# Tuning a minibinder against an anti-sigma factor antagonist

The starting design is a helical minibinder of 94 residues that lays its first and third helices against its target, an anti-sigma factor antagonist from Spongiactinospora. Every structure and binding outcome here is a computer prediction, with no laboratory measurement behind it.

Target sequence: MDDDTLTIATATRHGVLVVRPAGRLVWNTAGIWHSWLETLPQDRLDGPVLIDLAELAFLDATGVSCLINAHRHLRRPGAAVAFARPGARVTRWLQVTGLLALLPVFDTTEAALRSLLRPMVTP

Starting binder: KLTEEQYKFFAKIFGSAFYTFAEFVKDKLAKDDPEKRRKIEKLTKEYAKKFLPKFLENLKRKVKTEEDLKKFFDEEGQKIFKEFIKKLLKEVKK

A model of the two together, with the target as the first chain:
Amino acid sequence: MDDDTLTIATATRHGVLVVRPAGRLVWNTAGIWHSWLETLPQDRLDGPVLIDLAELAFLDATGVSCLINAHRHLRRPGAAVAFARPGARVTRWLQVTGLLALLPVFDTTEAALRSLLRPMVTP
Amino acid sequence: KLTEEQYKFFAKIFGSAFYTFAEFVKDKLAKDDPEKRRKIEKLTKEYAKKFLPKFLENLKRKVKTEEDLKKFFDEEGQKIFKEFIKKLLKEVKK
């Protein structure tokens, strides 16, 4: 049961750091997320990051702030963040708030990876 | 039993989400528009002034256990924050 917990798995695909939170990203698990981010070497945060939401069961206002801060914090030149595979509950949360249109969210990891691996702005 | 400091901490956590979202909207929708950035800041401050004291009051009144706290954030907290998001985005888009 993951009702009151958050775990974070990582992998590397095609040079992209893939981060997969599982469970609830909420008021009482946000500390786990922040602590985990502080353990990452800076050079992993200087490249593209995919946040895979497939196992994220629930998100509250604090959890949304965590995702927004990751997106803002990692949007330096040469860095990019994308989100993939939100479940139905998370998708609805993002839809009804209008955030789905403002965050780079993709249905598949392949689409997110293509977005992250494309050259930055060109002509 | 929850302490006064714990109630204030939870209210602070809730309140920070308002400002985090406001900064995001300013960066996404008003990056080069000083007038719109000021409007977003004003609306955010107005919402925070209106709702955070009530949120703290309601938190102290309704929440005695950790299970109460989880329920409060999942229900009342979510409703208030979602309404703020919708209002702010609507005002920014006109």

On the binder's first helix, Thr20, Phe21 and Phe24 cover a largely hydrophobic patch that includes the target's Ile68, Leu99 and Leu102, while binder Asp27 forms a salt bridge with target Arg72. On the third helix, Phe81, Lys82 and Ile85 gather around the target's Trp93. Both helices also meet the target's Trp27, a loop residue, through binder Phe10, Leu69 and Phe73.

Each mutant is made from the running best and compared with it, beginning with this design. Substitutions always refer to the binder.

## F21D

Problem: Is F21D a help, a hindrance, or neither for binding the target?

Solution: A predicted hindrance. Binder Phe21 rests against the target's Leu99, and with aspartate in its place the binder cannot be reliably positioned. There are no new contacts to read, but trading a large ring for a short, charged group probably suits this oily surface poorly. The starting design stays.

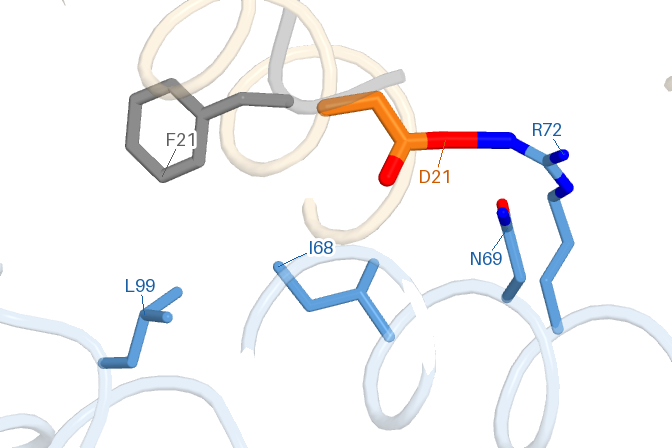
F21D beside target Ile68, Asn69, Arg72 and Leu99, with the old side chain in gray, the new one in orange and the target's residues in blue. Throughout, dashed lines are the polar contacts of just the one model drawn; some don't hold up in repeat predictions, and the text doesn't count them.

## K82V

Problem: What is the expected binding outcome of K82V relative to the running best?

Solution: Likely comparable. Binder Lys82 lies along the target's Trp93 and Thr97, whereas valine meets target Val96. Binder Leu89 also loses touch with target Gly98. The new nonpolar contact may roughly offset the losses, and the substitution is not kept.

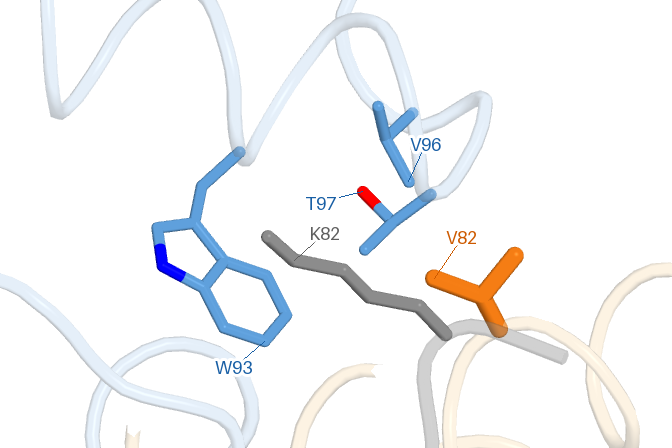
K82V with the target's Trp93, Val96 and Thr97.

## L69T

Problem: Could L69T give the binder a tighter hold on the target?

Solution: No, the predicted hold stays similar. The smaller, more polar threonine still reaches the target's Trp27. Elsewhere, binder Phe21 gains target Val64 and Ser65, and binder Ile85 gains target Leu99, while binder Thr20 and Phe81 lose target Ile68 and Val64, respectively. These shifts seem to cancel, and leucine stays.

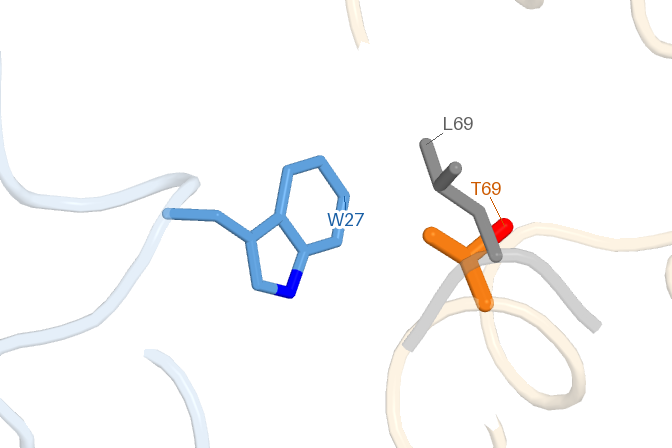
L69T next to the target's Trp27.

## E23Q

Problem: In terms of binding, is E23Q an improvement or a regression over the running best?

Solution: Neither; it is modelled to perform on par. Binder Glu23 only grazes the target's Arg72. Glutamine makes fuller contact but gives up the negative charge that complements arginine, which may be an even trade. It is not carried forward.

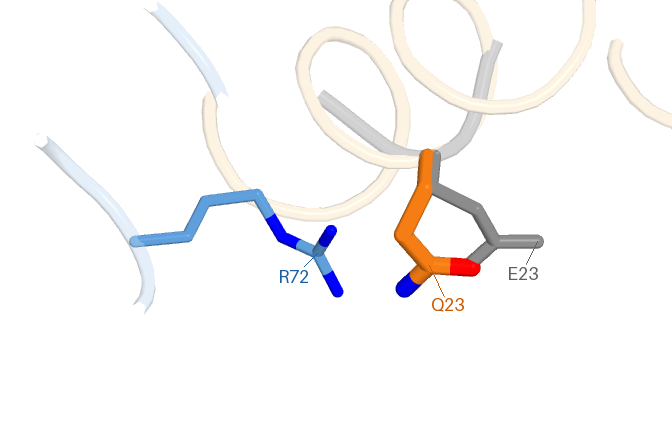
E23Q next to the target's Arg72.

## A17S

Problem: Is the A17S mutant worth pursuing for binding?

Solution: Not for binding, which is predicted to be about the same. Binder Ala17 sits against target Ala61, while serine hydrogen-bonds to target Ser65, and binder Leu89 loses target Gly98. A hydroxyl must give up bonds to water to bond at an interface, so the net gain may be small. Alanine stays.

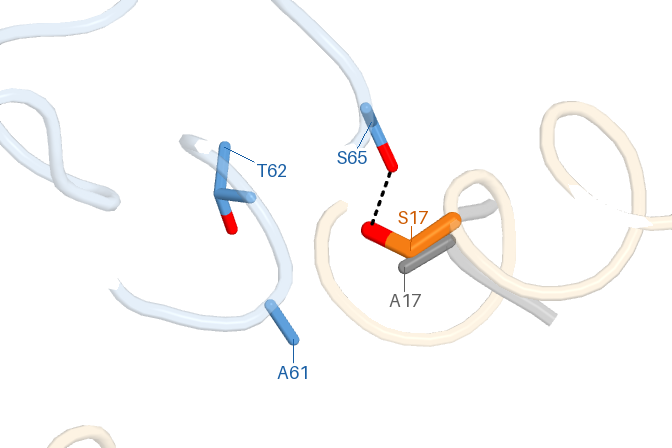
A17S with the target's Ala61, Thr62 and Ser65.

## F21Y

Problem: What is the verdict on F21Y: a help, a hindrance, or neither?

Solution: A help, by prediction. Where phenylalanine meets the target's Leu99, tyrosine leans on target Thr97 and hydrogen-bonds to its backbone. The likely benefit is keeping an aromatic ring while adding a hydroxyl with a well-placed partner.

Other shifts may contribute. Binder Lys82 gains target Val96, and binder Asp74 no longer sits near the like-charged target Asp60, although hydrogen bonds disappear from binder Lys28 to the target's Leu102 backbone and from binder Gln78 to target Trp93. F21Y becomes the running best.

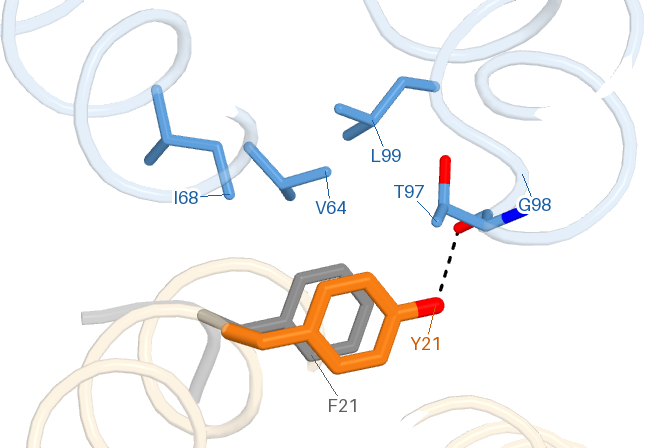
F21Y among the target's Val64, Ile68, Thr97, Gly98 and Leu99.

## Y21N

Problem: How is Y21N expected to bind relative to the running best?

Solution: Likely impaired, and severely. Binder Tyr21 both touches target Thr97 and bonds to its backbone, but the asparagine mutant yields no trustworthy arrangement of the complex. Asparagine can form hydrogen bonds, yet it is presumably too short to reach that partner or fill the ring's space. Tyrosine stays.

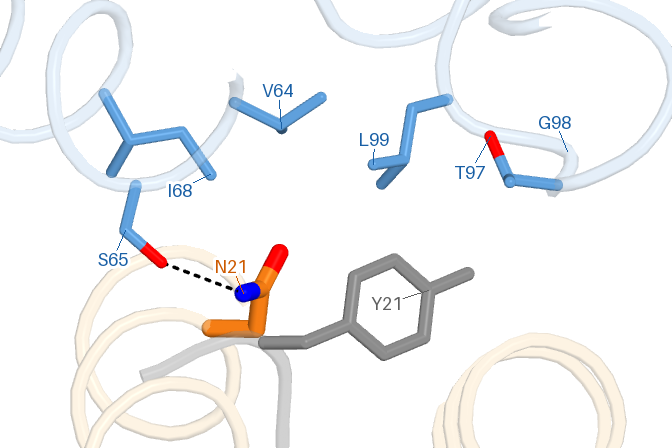
Y21N among the target's Val64, Ser65, Ile68, Thr97, Gly98 and Leu99.

## I85F

Problem: Could I85F tighten the binder's hold on the target?

Solution: Yes, the computed hold is far tighter. In the running best, binder Ile85 contacts the target's Thr97, and phenylalanine extends that contact to Gly98. Glycine has no side chain, so its exposed backbone plausibly makes a good seat for a flat ring.

The first helix also resettles. Binder Ile13, Phe14 and Tyr21 gain target Trp27, Ala61 and Ile68, respectively, while binder Ala17 loses its close fit with target Ala61, and binder Phe24 and Leu29 leave target Leu102. Some of the benefit may come from this wider adjustment. The running best is now F21Y+I85F.

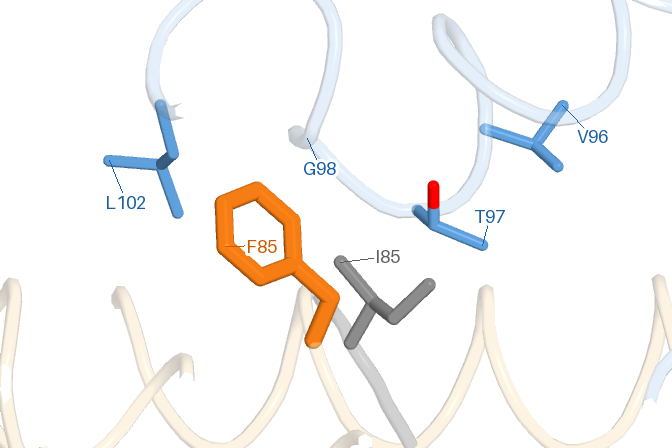
I85F with the target's Val96, Thr97, Gly98 and Leu102, the old binder laid onto the new pose.

## F85Y

Problem: Is F85Y an improvement or a regression in binding?

Solution: Neither; the prediction puts it on par. Tyrosine covers the target's Thr97 and Gly98 just as phenylalanine does, and binder Glu66 picks up target Trp27. The ring appears to be what matters here, since the added hydroxyl shows no hydrogen bond to the target. Phenylalanine stays.

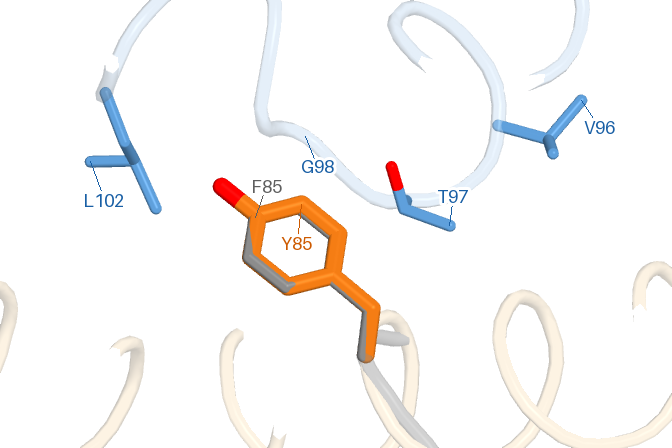
F85Y with the target's Val96, Thr97, Gly98 and Leu102.

## A17S

Problem: Is A17S worth pursuing on the present running best?

Solution: Not for binding; no real change is expected. Binder Ala17 now only brushes the target's Ala61, Thr62 and Ser65, and this time serine bonds to Thr62. Binder Lys70 settles against target Asp4, binder Phe73 forms a backbone-to-backbone hydrogen bond with target Ala61, and binder Lys28 is no longer near the like-charged target Arg75. These changes look favorable, so the contacts do not explain the flat result. Alanine stays again.

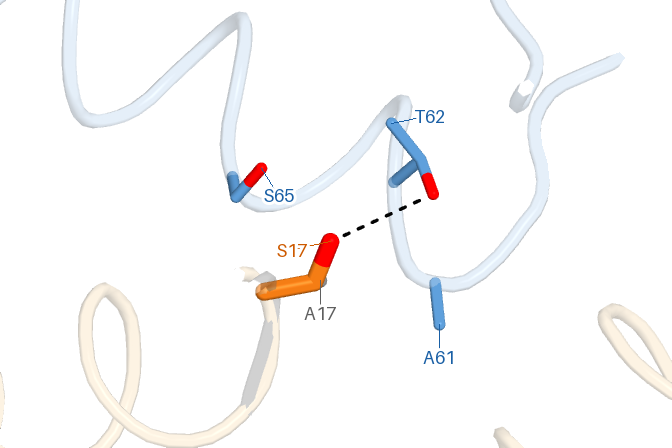
A17S beside the target's Ala61, Thr62 and Ser65.

## K28E

Problem: Does K28E help binding, hinder it, or neither?

Solution: Neither, really, as modelled. Binder Lys28 touches target Leu102 and lies near the positive target Arg75. Glutamate keeps the leucine contact without that pairing of like charges, and binder Glu66 gains target Trp27. The repulsion was perhaps weak, screened by water. Lysine is retained.

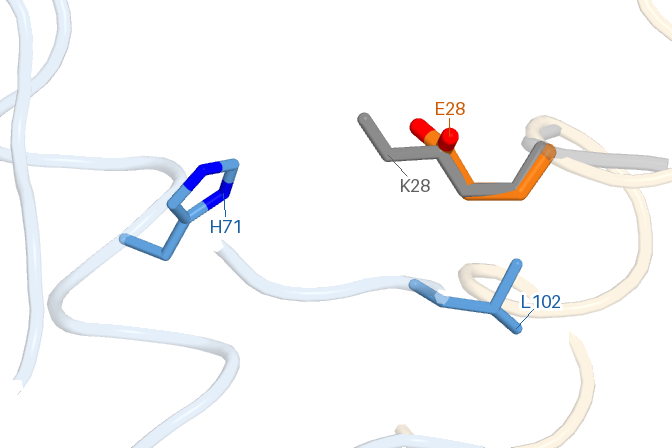
K28E with the target's His71 and Leu102.

## L69V

Problem: What binding outcome should we expect from L69V against the running best?

Solution: Likely improved. Valine keeps leucine's contact with the target's Trp27, while binder Glu66 joins it there and binder Lys70 reaches target Val26. The shorter side chain may let this end of the helix nestle against the loop, even though binder Glu67 comes near the like-charged target Asp4.

The similarly sized threonine brought no predicted gain, which could reflect its polarity or the earlier design it was tried in. The running best becomes F21Y+L69V+I85F.

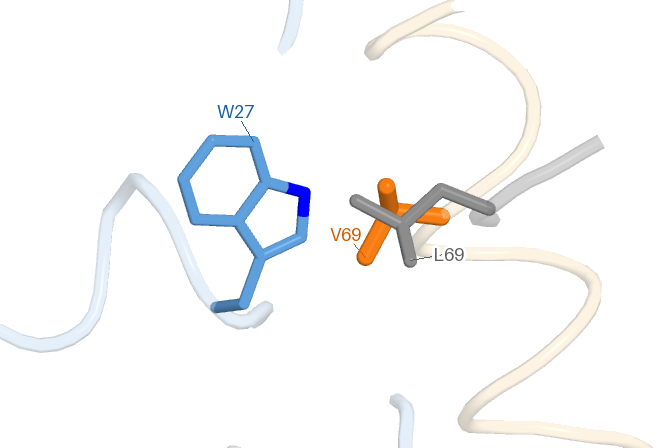
L69V next to the target's Trp27.

## E23D

Problem: Could E23D give the binder a firmer grip?

Solution: No, the modelled grip stays similar. Aspartate turns a glancing contact with the target's Arg72 into a salt bridge. Such pairs often add little when exposed to water, and this arginine already has a partner in binder Asp27, which may limit the benefit. Glutamate stays.

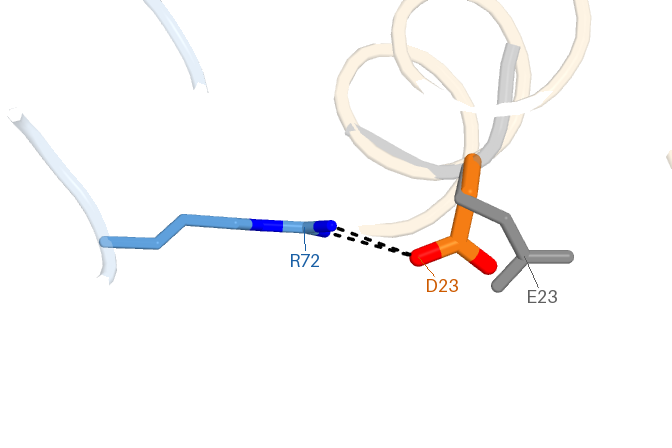
E23D next to the target's Arg72.

## Y21R

Problem: For binding, is Y21R an improvement or a regression over the running best?

Solution: A large predicted regression. Binder Tyr21 now fits against the target's Ile68, Thr97 and Leu99 and keeps its backbone hydrogen bond. With arginine, no dependable binding geometry emerges. Arginine has length and hydrogen-bond donors, but it lacks the aromatic ring and would probably bury a charge among nonpolar groups. Tyrosine stays.

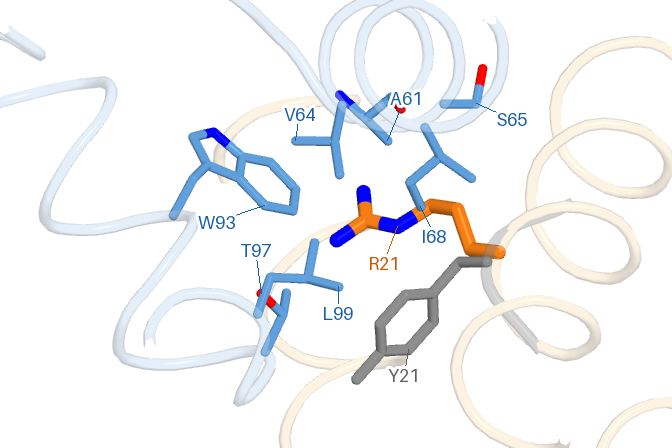
Y21R laid onto the earlier design's pose, with the target's Ala61, Val64, Ser65, Ile68, Trp93, Thr97 and Leu99.

## F24I

Problem: Is the F24I mutant worth pursuing for binding?

Solution: No, it is predicted to bind far worse. Binder Phe24 spans the target's Ile68, Arg72, Leu99 and Leu103, whereas isoleucine meets target Leu102 instead.

The pose shifts too. Binder Ile13, Thr20 and Tyr21 lose target Trp27, Ser65 and Ile68, respectively, while binder Leu2 finds target Trp27 and binder Phe9 finds target Ala30 and Gly31. Being hydrophobic seems insufficient here: the broad ring may help seat the whole helix. Phenylalanine stays.

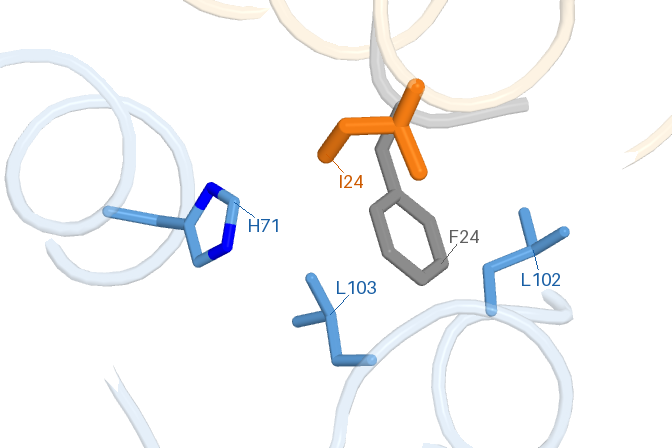
F24I with the target's His71, Leu102 and Leu103, the old binder laid onto the new pose.

## F10Y

Problem: Would you call F10Y a help, a hindrance, or neither?

Solution: Neither, according to the prediction. Either ring lies against the target's Trp27, and no other contact changes. The extra hydroxyl apparently finds nothing to do, and the substitution is not kept.

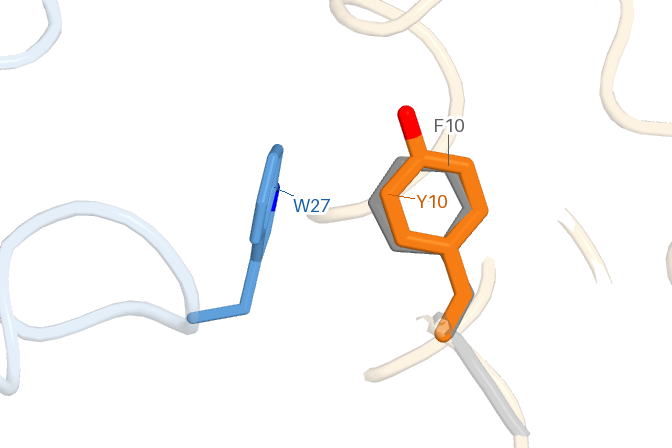
F10Y next to the target's Trp27.

## E66L

Problem: How should E66L bind compared with the running best?

Solution: Likely about the same. Leucine, like glutamate, touches the target's Trp27, but binder Ile13 loses its contact with that ring. Any benefit from a greasier side chain may be offset by that loss. Glutamate stays.

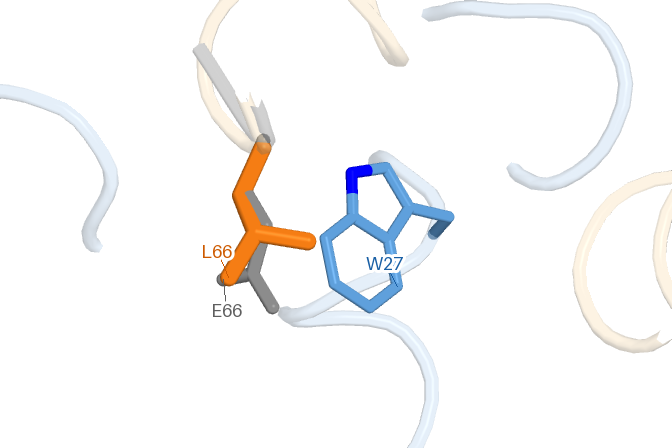
E66L next to the target's Trp27.

## K28W

Problem: Could K28W give the binder a tighter hold?

Solution: No, the expected hold is similar. Despite its bulk, tryptophan simply takes over lysine's contact with target Leu102. Binder Phe24 and Val25 lose target Arg72 and Leu102, respectively, and binder Glu67 is no longer near the like-charged target Asp3. The larger ring seems to rearrange its neighbors for no net gain, so lysine stays.

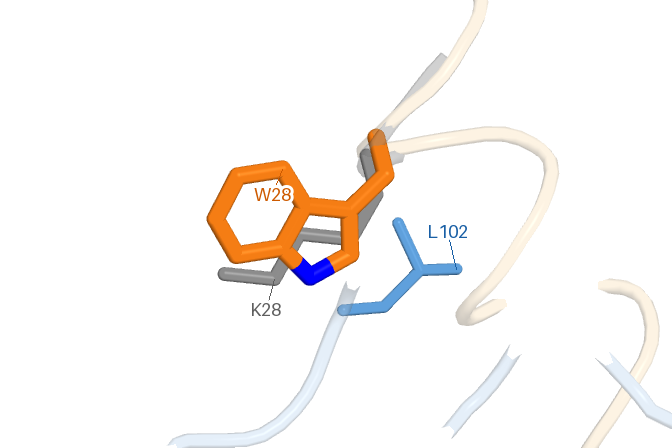
K28W next to the target's Leu102.

## E66Q

Problem: Is E66Q a step forward or a step back for binding?

Solution: Neither; its computed binding is on par. Glutamine preserves the contact with target Trp27, suggesting that the charge here matters little. Binder Val25 loses target Leu102, and binder Glu67 moves clear of target Asp3. The substitution is not kept.

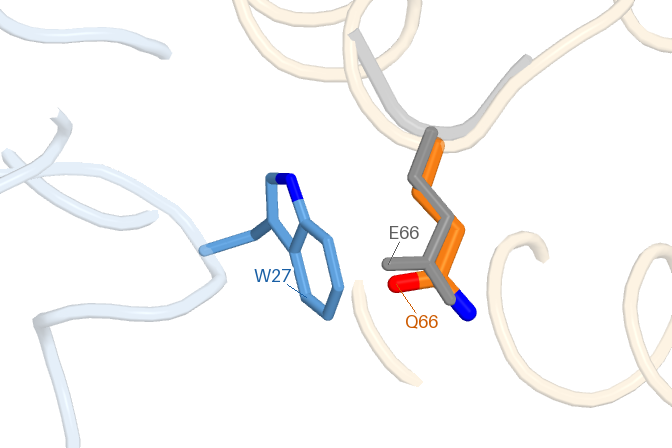
E66Q next to the target's Trp27.

## The resulting design

The overall best is F21Y+L69V+I85F. It is predicted to bind far better than the starting design, and its interface is modelled with confidence.

Final binder: KLTEEQYKFFAKIFGSAFYTYAEFVKDKLAKDDPEKRRKIEKLTKEYAKKFLPKFLENLKRKVKTEEDVKKFFDEEGQKIFKEFFKKLLKEVKK

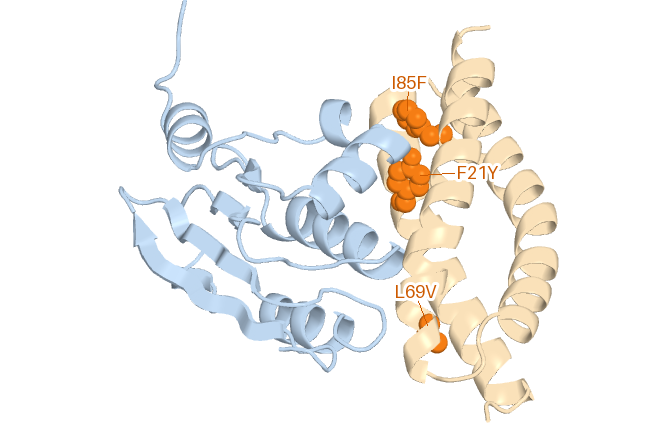
The whole final complex, with the target in pale blue, the binder in pale orange and the side chains that differ from the start as orange spheres.

## What this target wants from a binder

Above all, the predictions favor aromatic rings on the target surface formed by Ile68 and the stretch from Thr97 to Leu103. Binder position 21 does best with tyrosine, which combines nonpolar contact with a hydrogen bond to the target's Thr97 backbone. Position 24 strongly prefers phenylalanine to isoleucine, and position 85 takes phenylalanine or tyrosine over target Thr97 and Gly98.

At the target's Trp27, the predictions favor a compact, nonpolar valine at binder position 69, and accept either phenylalanine or tyrosine at position 10. Binder Phe73 and Phe81 also line the modelled interface, and binder Asp27, Lys70 and Asp74 form salt bridges with target Arg72, Asp4 and Arg89, but their importance is untested.

The substitutions to avoid are those that replace the ring at binder position 21 with a charged or small polar side chain, or the ring at 24 with a smaller branched one. Those tried at binder positions 17, 23, 28, 66 and 82 leave predicted binding about level, even when they add a hydrogen bond, a salt bridge or bulk. On this target, the predictions favor getting the shape of the nonpolar contacts to fit before adding polar ones.